# Designing a minibinder against NusG

How can a small helical protein cover a surface on which oily side chains, charged groups and exposed backbone lie close together? Burying nonpolar groups is generally favorable, but a polar group stripped of water needs a new partner. This is the problem posed by our target, the transcription termination/antitermination protein NusG from Planctomycetota. All structures and outcomes here are computed predictions, and none has been tested by experiment.

Target sequence: MQWYVLRVASNKENYVRDTIEKKVKLEHLEEYVGRVVVPTERKRERTKEGKDRIKNQKLYPGYVFMELETDENGRIPEKPWFLIKETGGVGDFIGTEGVPTPMRDTEVAKMLQEVEKQETEEEPVFKLEFNVGDPVKIIDGAFENTEGVVDSVDTERGVVRVIANVFGRSTPIEIEYWQLEKG

Starting binder, 72 residues: GPPPLSIEELMERIDAKIDEFFEELEELGLDEEEAEQEAVDIIHGFLFGQIDEKEFMRLMDAALERYKRRRQ

Here is the predicted structure of the unmutated complex.
Amino acid sequence: MQWYVLRVASNKENYVRDTIEKKVKLEHLEEYVGRVVVPTERKRERTKEGKDRIKNQKLYPGYVFMELETDENGRIPEKPWFLIKETGGVGDFIGTEGVPTPMRDTEVAKMLQEVEKQETEEEPVFKLEFNVGDPVKIIDGAFENTEGVVDSVDTERGVVRVIANVFGRSTPIEIEYWQLEKG
Amino acid sequence: GPPPLSIEELMERIDAKIDEFFEELEELGLDEEEAEQEAVDIIHGFLFGQIDEKEFMRLMDAALERYKRRRQ
Repeated sequence: MQWYVLRVASNKENYVRDTIEKKVKLEHLEEYVGRVVVPTERKRERTKEGKDRIKNQKLYPGYVFMELETDENGRIPEKPWFLIKETGGVGDFIGTEGVPTPMRDTEVAKMLQEVEKQETEEEPVFKLEFNVGDPVKIIDGAFENTEGVVDSVDTERGVVRVIANVFGRSTPIEIEYWQLEKG
Repeated sequence: GPPPLSIEELMERIDAKIDEFFEELEELGLDEEEAEQEAVDIIHGFLFGQIDEKEFMRLMDAALERYKRRRQ
């Protein structure tokens, strides 16, 4: 299975998740539909009265993430497809002409890390050195195979700002250090 | 003064831009897989933190402008 991004009506994210999970179980489609996830984070905020409270805030309002089994052409089998599409509040998968675009492994890892938090021990000490002006290549993510130049390095966050040519335009892109290849 | 945008308000603006992009392509008869794939890459870049809202808006507008120029 791979992970996919589903657009849903704002504030319907939990309803869509719960409904799909229920229908998948009732129709025995677990071999085609895996986890259905609505990422949230606990956010500490101050009220106007000065009280401190914890709020679960959606990280991606309007989006639901789910594991799906797709065919060799990347299409969702007809039965799980209709189950998903008939669910109230469901829009379209992010993709092209009925073919959803799978999330990259690094995008999945980032999303799941935000959901679970207890999986944090995979974050290594930052050993790679990048310097401002270094030529680099993005080796993962939405801009994979794009070449650029290091603009700045944030060693506390493990993030490198790269100025790259994206669709003919110089674009600043923030990339995690392991998504970059040397300069 | 007005409060800063909430994450919900930000994502509504992103969603509206996505709808605008695909609606304009469809109206112009430019509903091409290449244009859709470019939009997908821009959307993923924003969702997973590689570009900010400012760059998202710029790239979506630039892509749309390029495909409009291909008409004439």

At the outset, binder helix 1 lies against target Arg7, Pro61 and Tyr63, while helix 2 runs from the target loop around Ile94 toward target Glu107 and Lys110. The binder also meets a second target region, including Phe143 and Phe167. Each variant is made from, and compared with, the best design so far, called the parent sequence. Edits always refer to the binder.

## 1. E36Y+V40A

With E36Y+V40A, both in helix 2, the modelled interface improves greatly. Binder Glu36 hydrogen-bonds to the backbone of target Glu97, but also brings two negative charges together. Tyrosine gives up the bond, removes the repulsion and still rests on target Thr96. Binder Ala40 keeps valine's contacts with target Ile94 and Thr101 while releasing Gly95.

Elsewhere, binder Gln37, His44 and Phe48 gain contacts with target Thr101, Met103 and Val5, respectively, and some packing on target Phe143 and Phe167 disappears. Less repulsion and less bulk may let helix 2 settle, although neither edit can be credited alone. Both enter the parent sequence.

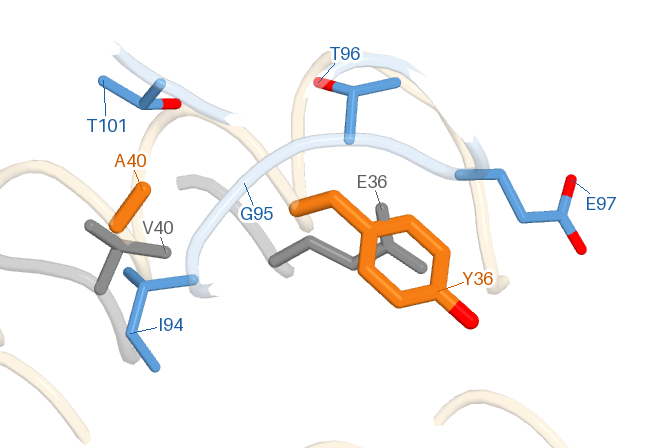
E36Y+V40A, with old side chains in gray, new ones in orange, and target Ile94, Gly95, Thr96, Glu97 and Thr101 in blue. These views use one predicted model apiece and draw its polar contacts as dashes; only those that persist from model to model count as bonds in the text.

## 2. A40Q

A40Q makes the modelled interface deteriorate sharply. Binder Ala40 fits a lone methyl group against target Ile94 and Thr101, whereas the glutamine variant cannot be placed reliably on the target. A long, polar side chain probably lacks room beside this loop. The parent sequence keeps alanine.

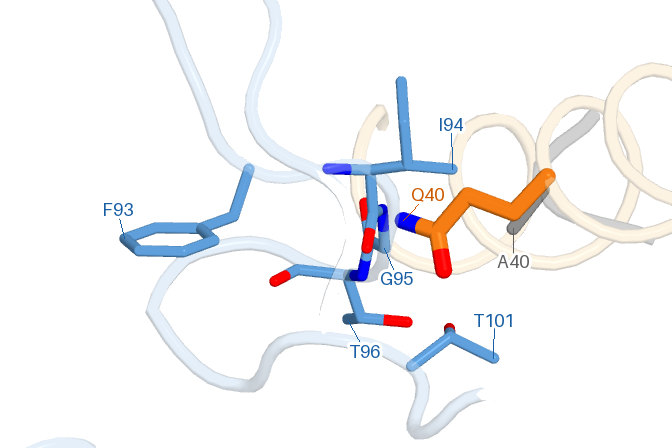
A40Q laid onto the parent's pose, beside target Ile94, Gly95, Thr96 and Thr101.

## 3. M11V

The modelled interface deteriorates greatly with M11V, and the edit is dropped. Binder Met11, in helix 1, lies against target Pro61 and Tyr63; with valine, no dependable complex emerges. Both side chains are nonpolar, so shape is the likely issue. Flexible methionine can extend across the two rings, while valine is short, branched near the backbone and less suited to a helix.

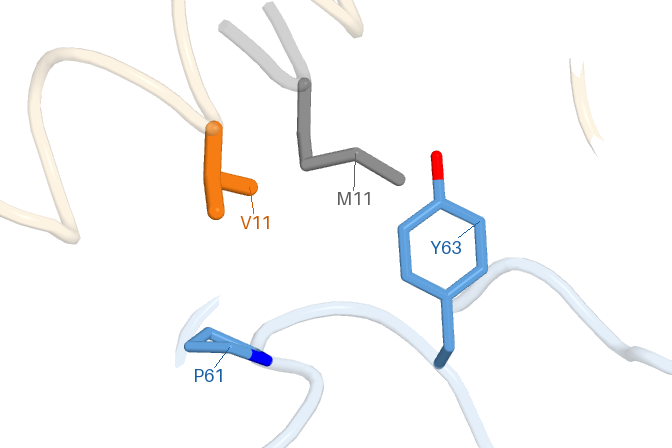
M11V with target Pro61 and Tyr63.

## 4. A40N

After A40N, the modelled interface deteriorates severely, so alanine stays. Its fit against target Ile94 and Thr101 gives way to an uncertain placement of the binder. Asparagine is shorter than glutamine, but may still force an amide into a space suited to a methyl group.

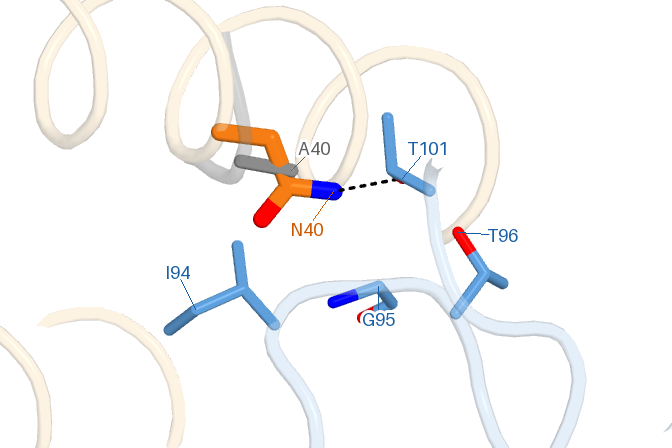
A40N near target Ile94, Gly95, Thr96 and Thr101.

## 5. F48Y

F48Y brings a large deterioration of the modelled interface and is discarded. Binder Phe48, at the end of helix 2, nestles among target Val5, Tyr60, Phe65, Met103 and Glu107, and its backbone hydrogen-bonds to target Lys110. Tyrosine adds only a hydroxyl, yet leaves no convincing bound arrangement. That hydroxyl may crowd the largely nonpolar pocket or be buried without a partner.

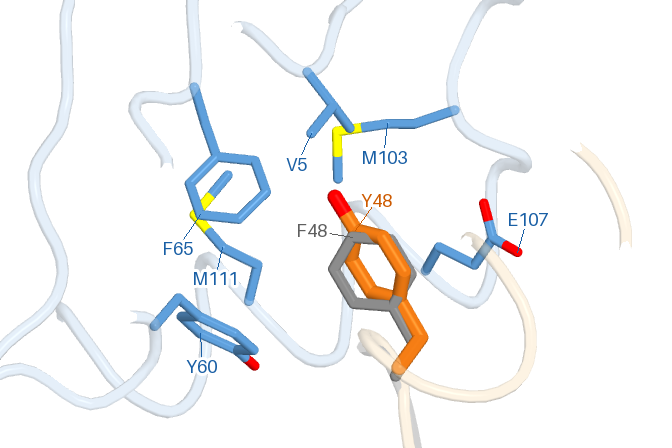
F48Y superimposed on the parent's pose, among target Val5, Tyr60, Phe65, Met103, Glu107 and Met111.

## 6. D15E+E33L

Under D15E+E33L, the modelled interface deteriorates greatly. In the parent sequence, Asp15 of helix 1 forms a salt bridge with target Arg7, and Glu33 of helix 2 leans on target Thr96. The variant's contacts are too uncertain to interpret. A longer acid could misalign the bridge, or leucine could suit the polar loop poorly, but the effects cannot be separated. Neither edit is kept.

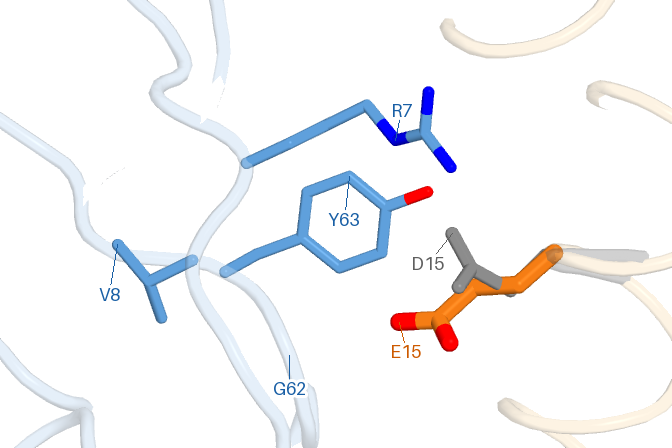
D15E laid onto the parent's pose, with target Arg7, Val8, Gly62 and Tyr63.

## 7. D41W+L47M

The helix 2 pair D41W+L47M causes the modelled interface to deteriorate steeply. Binder Asp41 only grazes target Arg104, while binder Leu47 sits against target Tyr63. With both replaced, the binder has no well-defined position. Tryptophan trades a negative charge near arginine for a bulky ring, and methionine changes the packing shape. Either could be responsible, and both are left behind.

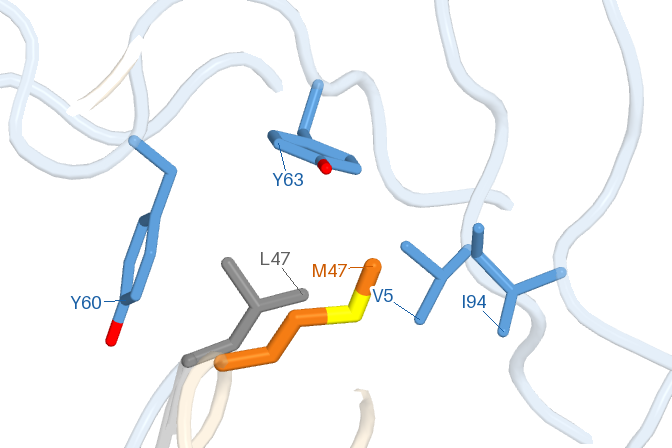
L47M overlaid on the parent's pose, near target Val5, Tyr60, Tyr63 and Ile94.

## 8. Q37L

With Q37L, the modelled interface deteriorates drastically. Binder Gln37, in helix 2, hydrogen-bonds to target Thr101. A leucine side chain cannot do this, and the variant finds no trustworthy placement. The cause could be the missing bond, or more broadly a branched, oily group in polar surroundings. Glutamine remains.

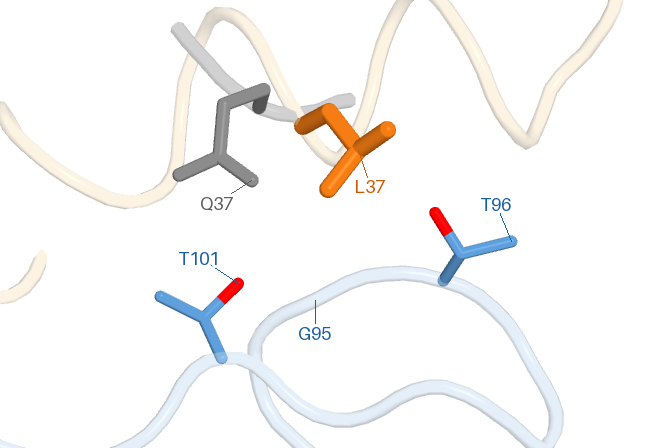
Q37L beside target Gly95, Thr96 and Thr101.

## 9. I43S

The modelled interface deteriorates greatly after I43S, which is rejected. Binder Ile43, in helix 2, makes a hydrophobic contact with target Ile94, while the serine variant yields no reliable complex. Small, polar serine probably leaves that surface poorly covered and may also weaken the helix.

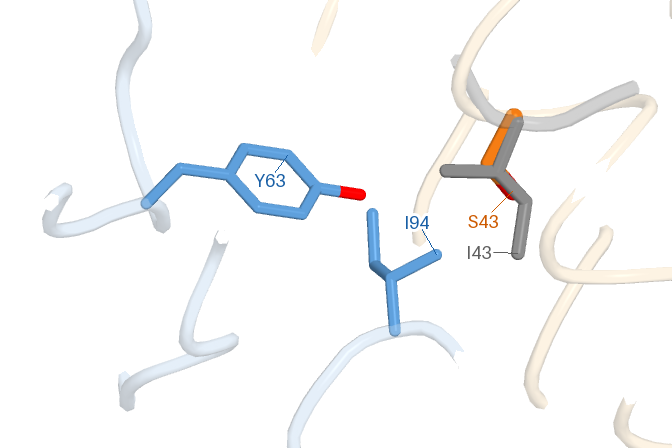
I43S with target Tyr63 and Ile94.

## 10. H44M

H44M improves the modelled interface and joins the parent sequence. Binder His44, in helix 2, touches target Val5, Ile94 and Met103 and hydrogen-bonds to target Glu107. Methionine retains the nonpolar contacts and loses the bond. A hydrophobic side chain apparently matches this patch well enough to outweigh that loss, perhaps because burying histidine means pulling water away from its ring nitrogens.

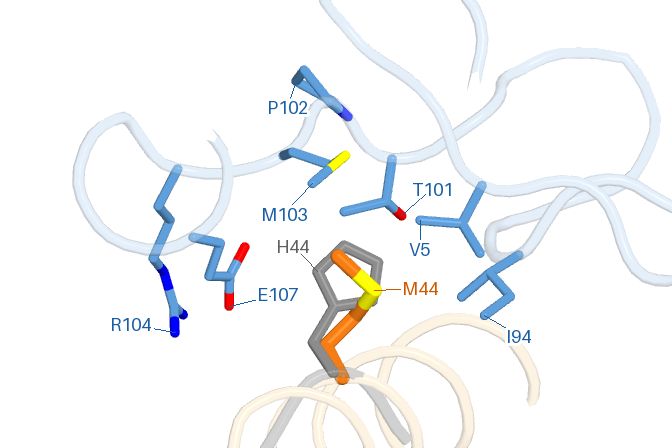
H44M among target Val5, Ile94, Thr101, Met103 and Glu107.

## 11. A40T

A40T makes the modelled interface deteriorate, so it is not retained. In the current parent sequence, Ala40 contacts target Ile94. Threonine also reaches target Thr101 and hydrogen-bonds to the backbone of target Gly95, while binder Asp41 gains a salt bridge with target Arg104.

However, binder Gln37 loses its bond to target Thr101, and binder Met44 parts from target Met103. Extra bulk at position 40 may shift the helix, so that local gains come at the expense of the fit nearby.

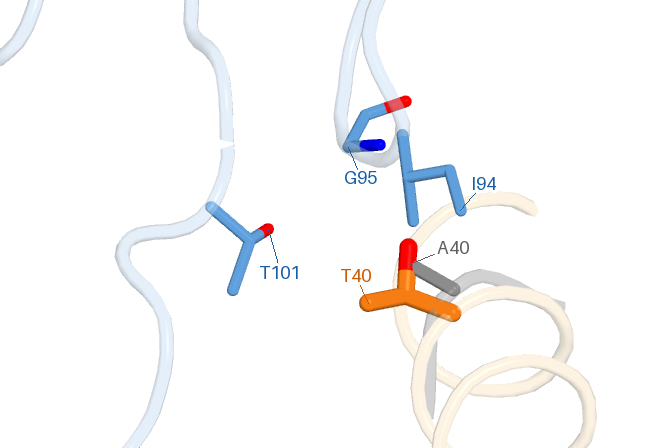
A40T next to target Ile94, Gly95 and Thr101.

## 12. G49T

Following G49T, the modelled interface deteriorates sharply. Binder Gly49, in the loop after helix 2, merely brushes target Lys110, so its contacts do not explain why the variant lacks a credible placement. Glycine may permit a backbone turn that threonine resists. It stays in the parent sequence.

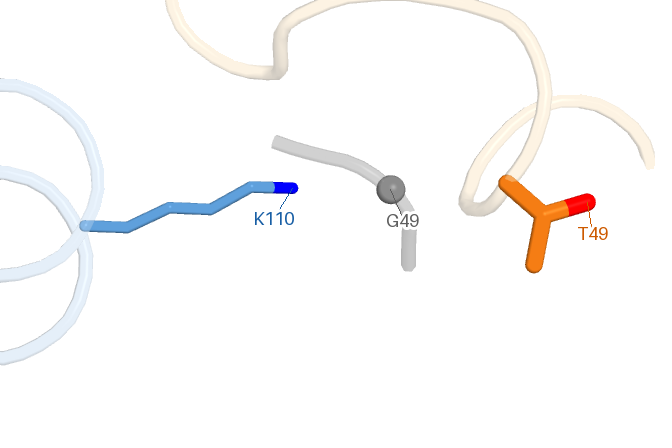
G49T laid onto the parent's pose, near target Lys110.

## 13. E8D

E8D leaves the modelled interface essentially unchanged and is not adopted. Binder Glu8, in helix 1, skims target Gln57, and the shorter aspartate skims target Pro61, as befits a peripheral position. The bond from binder Gln37 to target Thr101 also disappears without evident cost, which suggests that its loss alone does not explain Q37L.

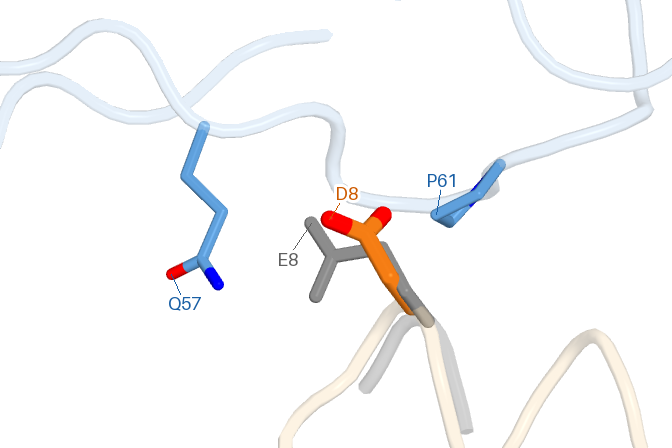
E8D with target Gln57 and Pro61.

## 14. M44F

The modelled interface holds about level with M44F. Like methionine, binder Phe44 covers target Val5, Ile94 and Met103. It adds target Thr101, while binder Ala40 loses contact with target Ile94. This patch seems to accept either a flexible or an aromatic hydrophobic group. With no clear gain, the parent sequence keeps methionine.

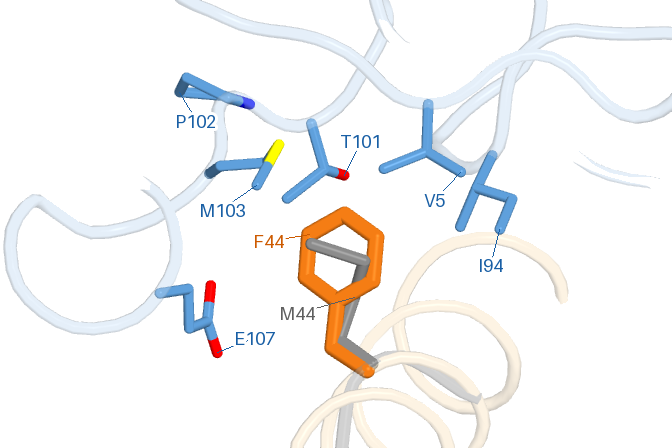
M44F among target Val5, Ile94, Thr101, Pro102, Met103 and Glu107.

## 15. G1S

G1S makes no appreciable difference to the modelled interface. Neither glycine nor serine at the binder's amino terminus has a lasting contact with the target, so the added hydroxyl presumably has little to act on. The parent sequence stands.

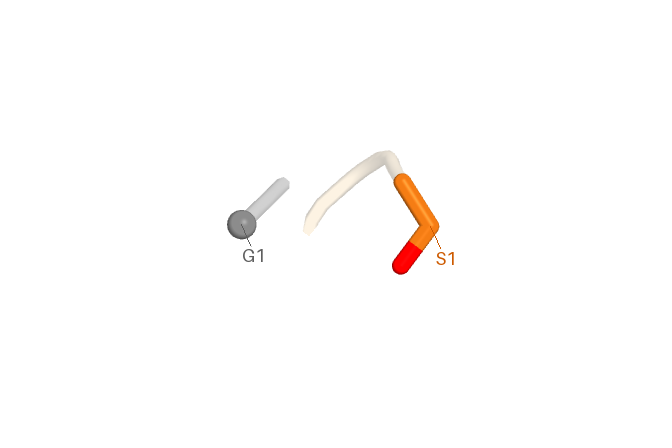
G1S, with the old binder laid onto the new pose and no target residue near enough to draw.

## 16. E33R+L47F

When E33R+L47F is introduced into helix 2, the modelled interface deteriorates. Binder Glu33 rests on target Thr96, whereas arginine makes only glancing contact with target Asn73 and Val99. Binder Phe47 extends leucine's contact with target Tyr63 to Tyr60 and Phe65.

Binder Asp15 and Tyr36 gain contacts with target Tyr63 and Gly95, respectively. Against this, binder Ala40 and Met44 both leave target Ile94, and binder Gln37 loses its hydrogen bond. The pair may tilt helix 2 away from the hydrophobic patch, though each edit's share is unknown. Neither is carried forward.

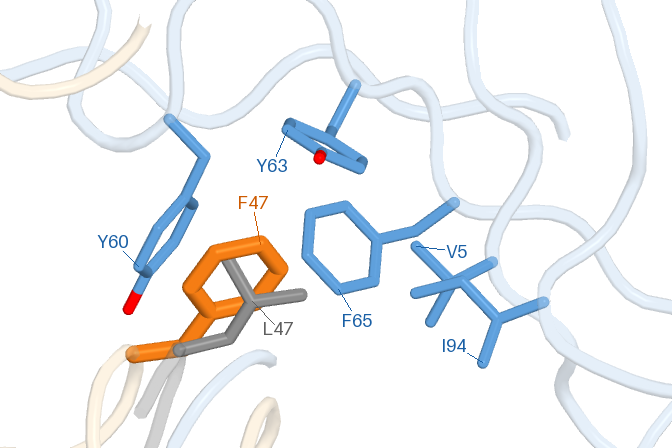
L47F with target Val5, Tyr60, Tyr63, Phe65 and Ile94.

## 17. D15H

The modelled interface improves with D15H, which enters the parent sequence. Binder Asp15 forms a salt bridge with target Arg7. Histidine instead lies against both Arg7 and Tyr63 of the target and hydrogen-bonds to the tyrosine. Binder Leu47 also gains target Tyr60, while binder Ile18 loses target Arg7. A flat, polar ring plausibly suits these neighbors because it offers packing and hydrogen bonding together.

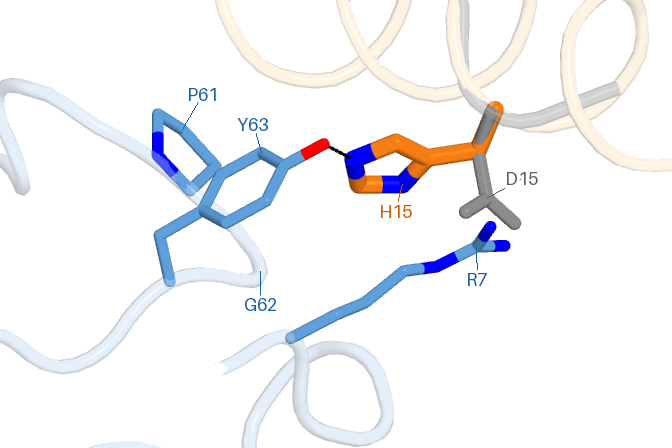
D15H beside target Arg7, Pro61, Gly62 and Tyr63.

## 18. I7L+F48M

With I7L+F48M, the modelled interface deteriorates, and the pair is set aside. In helix 1, binder Leu7 keeps isoleucine's contact with target Pro61 but exchanges Gln57 for Leu59. Binder Met48 retains the backbone bond to target Lys110 and touches target Glu107 and Lys110, yet loses the ring's contacts with target Tyr60, Phe65 and Met103. Vacating that pocket is a plausible cause, although I7L may contribute.

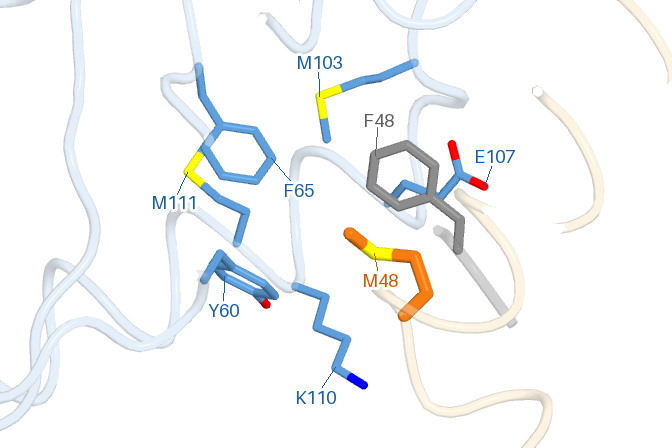
F48M among target Tyr60, Phe65, Met103, Glu107, Lys110 and Met111.

## The resulting design

The best design is variant 17, which carries D15H+E36Y+V40A+H44M. Its modelled interface is well defined and greatly improved over the start.

Final sequence: GPPPLSIEELMERIHAKIDEFFEELEELGLDEEEAYQEAADIIMGFLFGQIDEKEFMRLMDAALERYKRRRQ

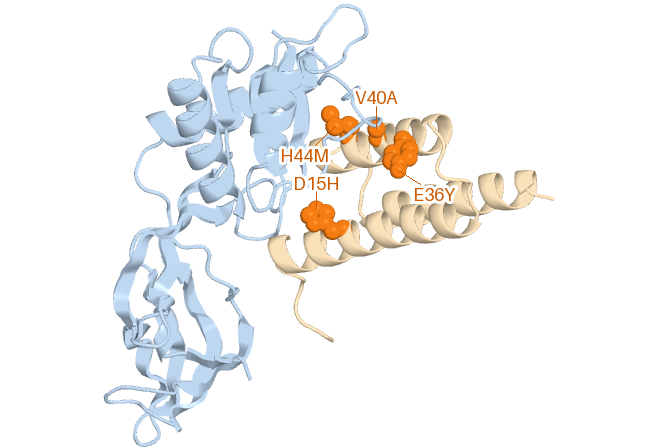
The whole final complex, with the target in pale blue, the binder in pale orange and side chains that differ from the start as orange spheres.

## What this target wants from a binder

The predictions favor a hydrophobic face on helix 2. Binder Ile43 covers target Ile94, methionine or phenylalanine at binder position 44 spans target Val5, Ile94 and Met103, and binder Leu47 meets target Tyr60 and Tyr63. Binder Phe48 places a plain aromatic ring against target Tyr60, Phe65 and Met103. Earlier in that helix, the preferred residues are a small Ala40 and a polar Gln37. Binder Glu33 and Tyr36 rest on target Thr96, although the tyrosine is never tested as a single edit.

On helix 1, the favored design sets Ile7 and a long, flexible Met11 against target Pro61. Binder His15 supplies a polar ring beside target Arg7 and Tyr63, and binder Asp19 provides the salt bridge to that arginine.

The predictions argue against enlarging binder position 40, putting valine at 11, leucine at 37 or serine at 43, adding a hydroxyl to the ring at 48, and replacing Gly49 with threonine. Overall, they favor side chains that preserve close nonpolar packing, even at the price of an individual hydrogen bond or salt bridge.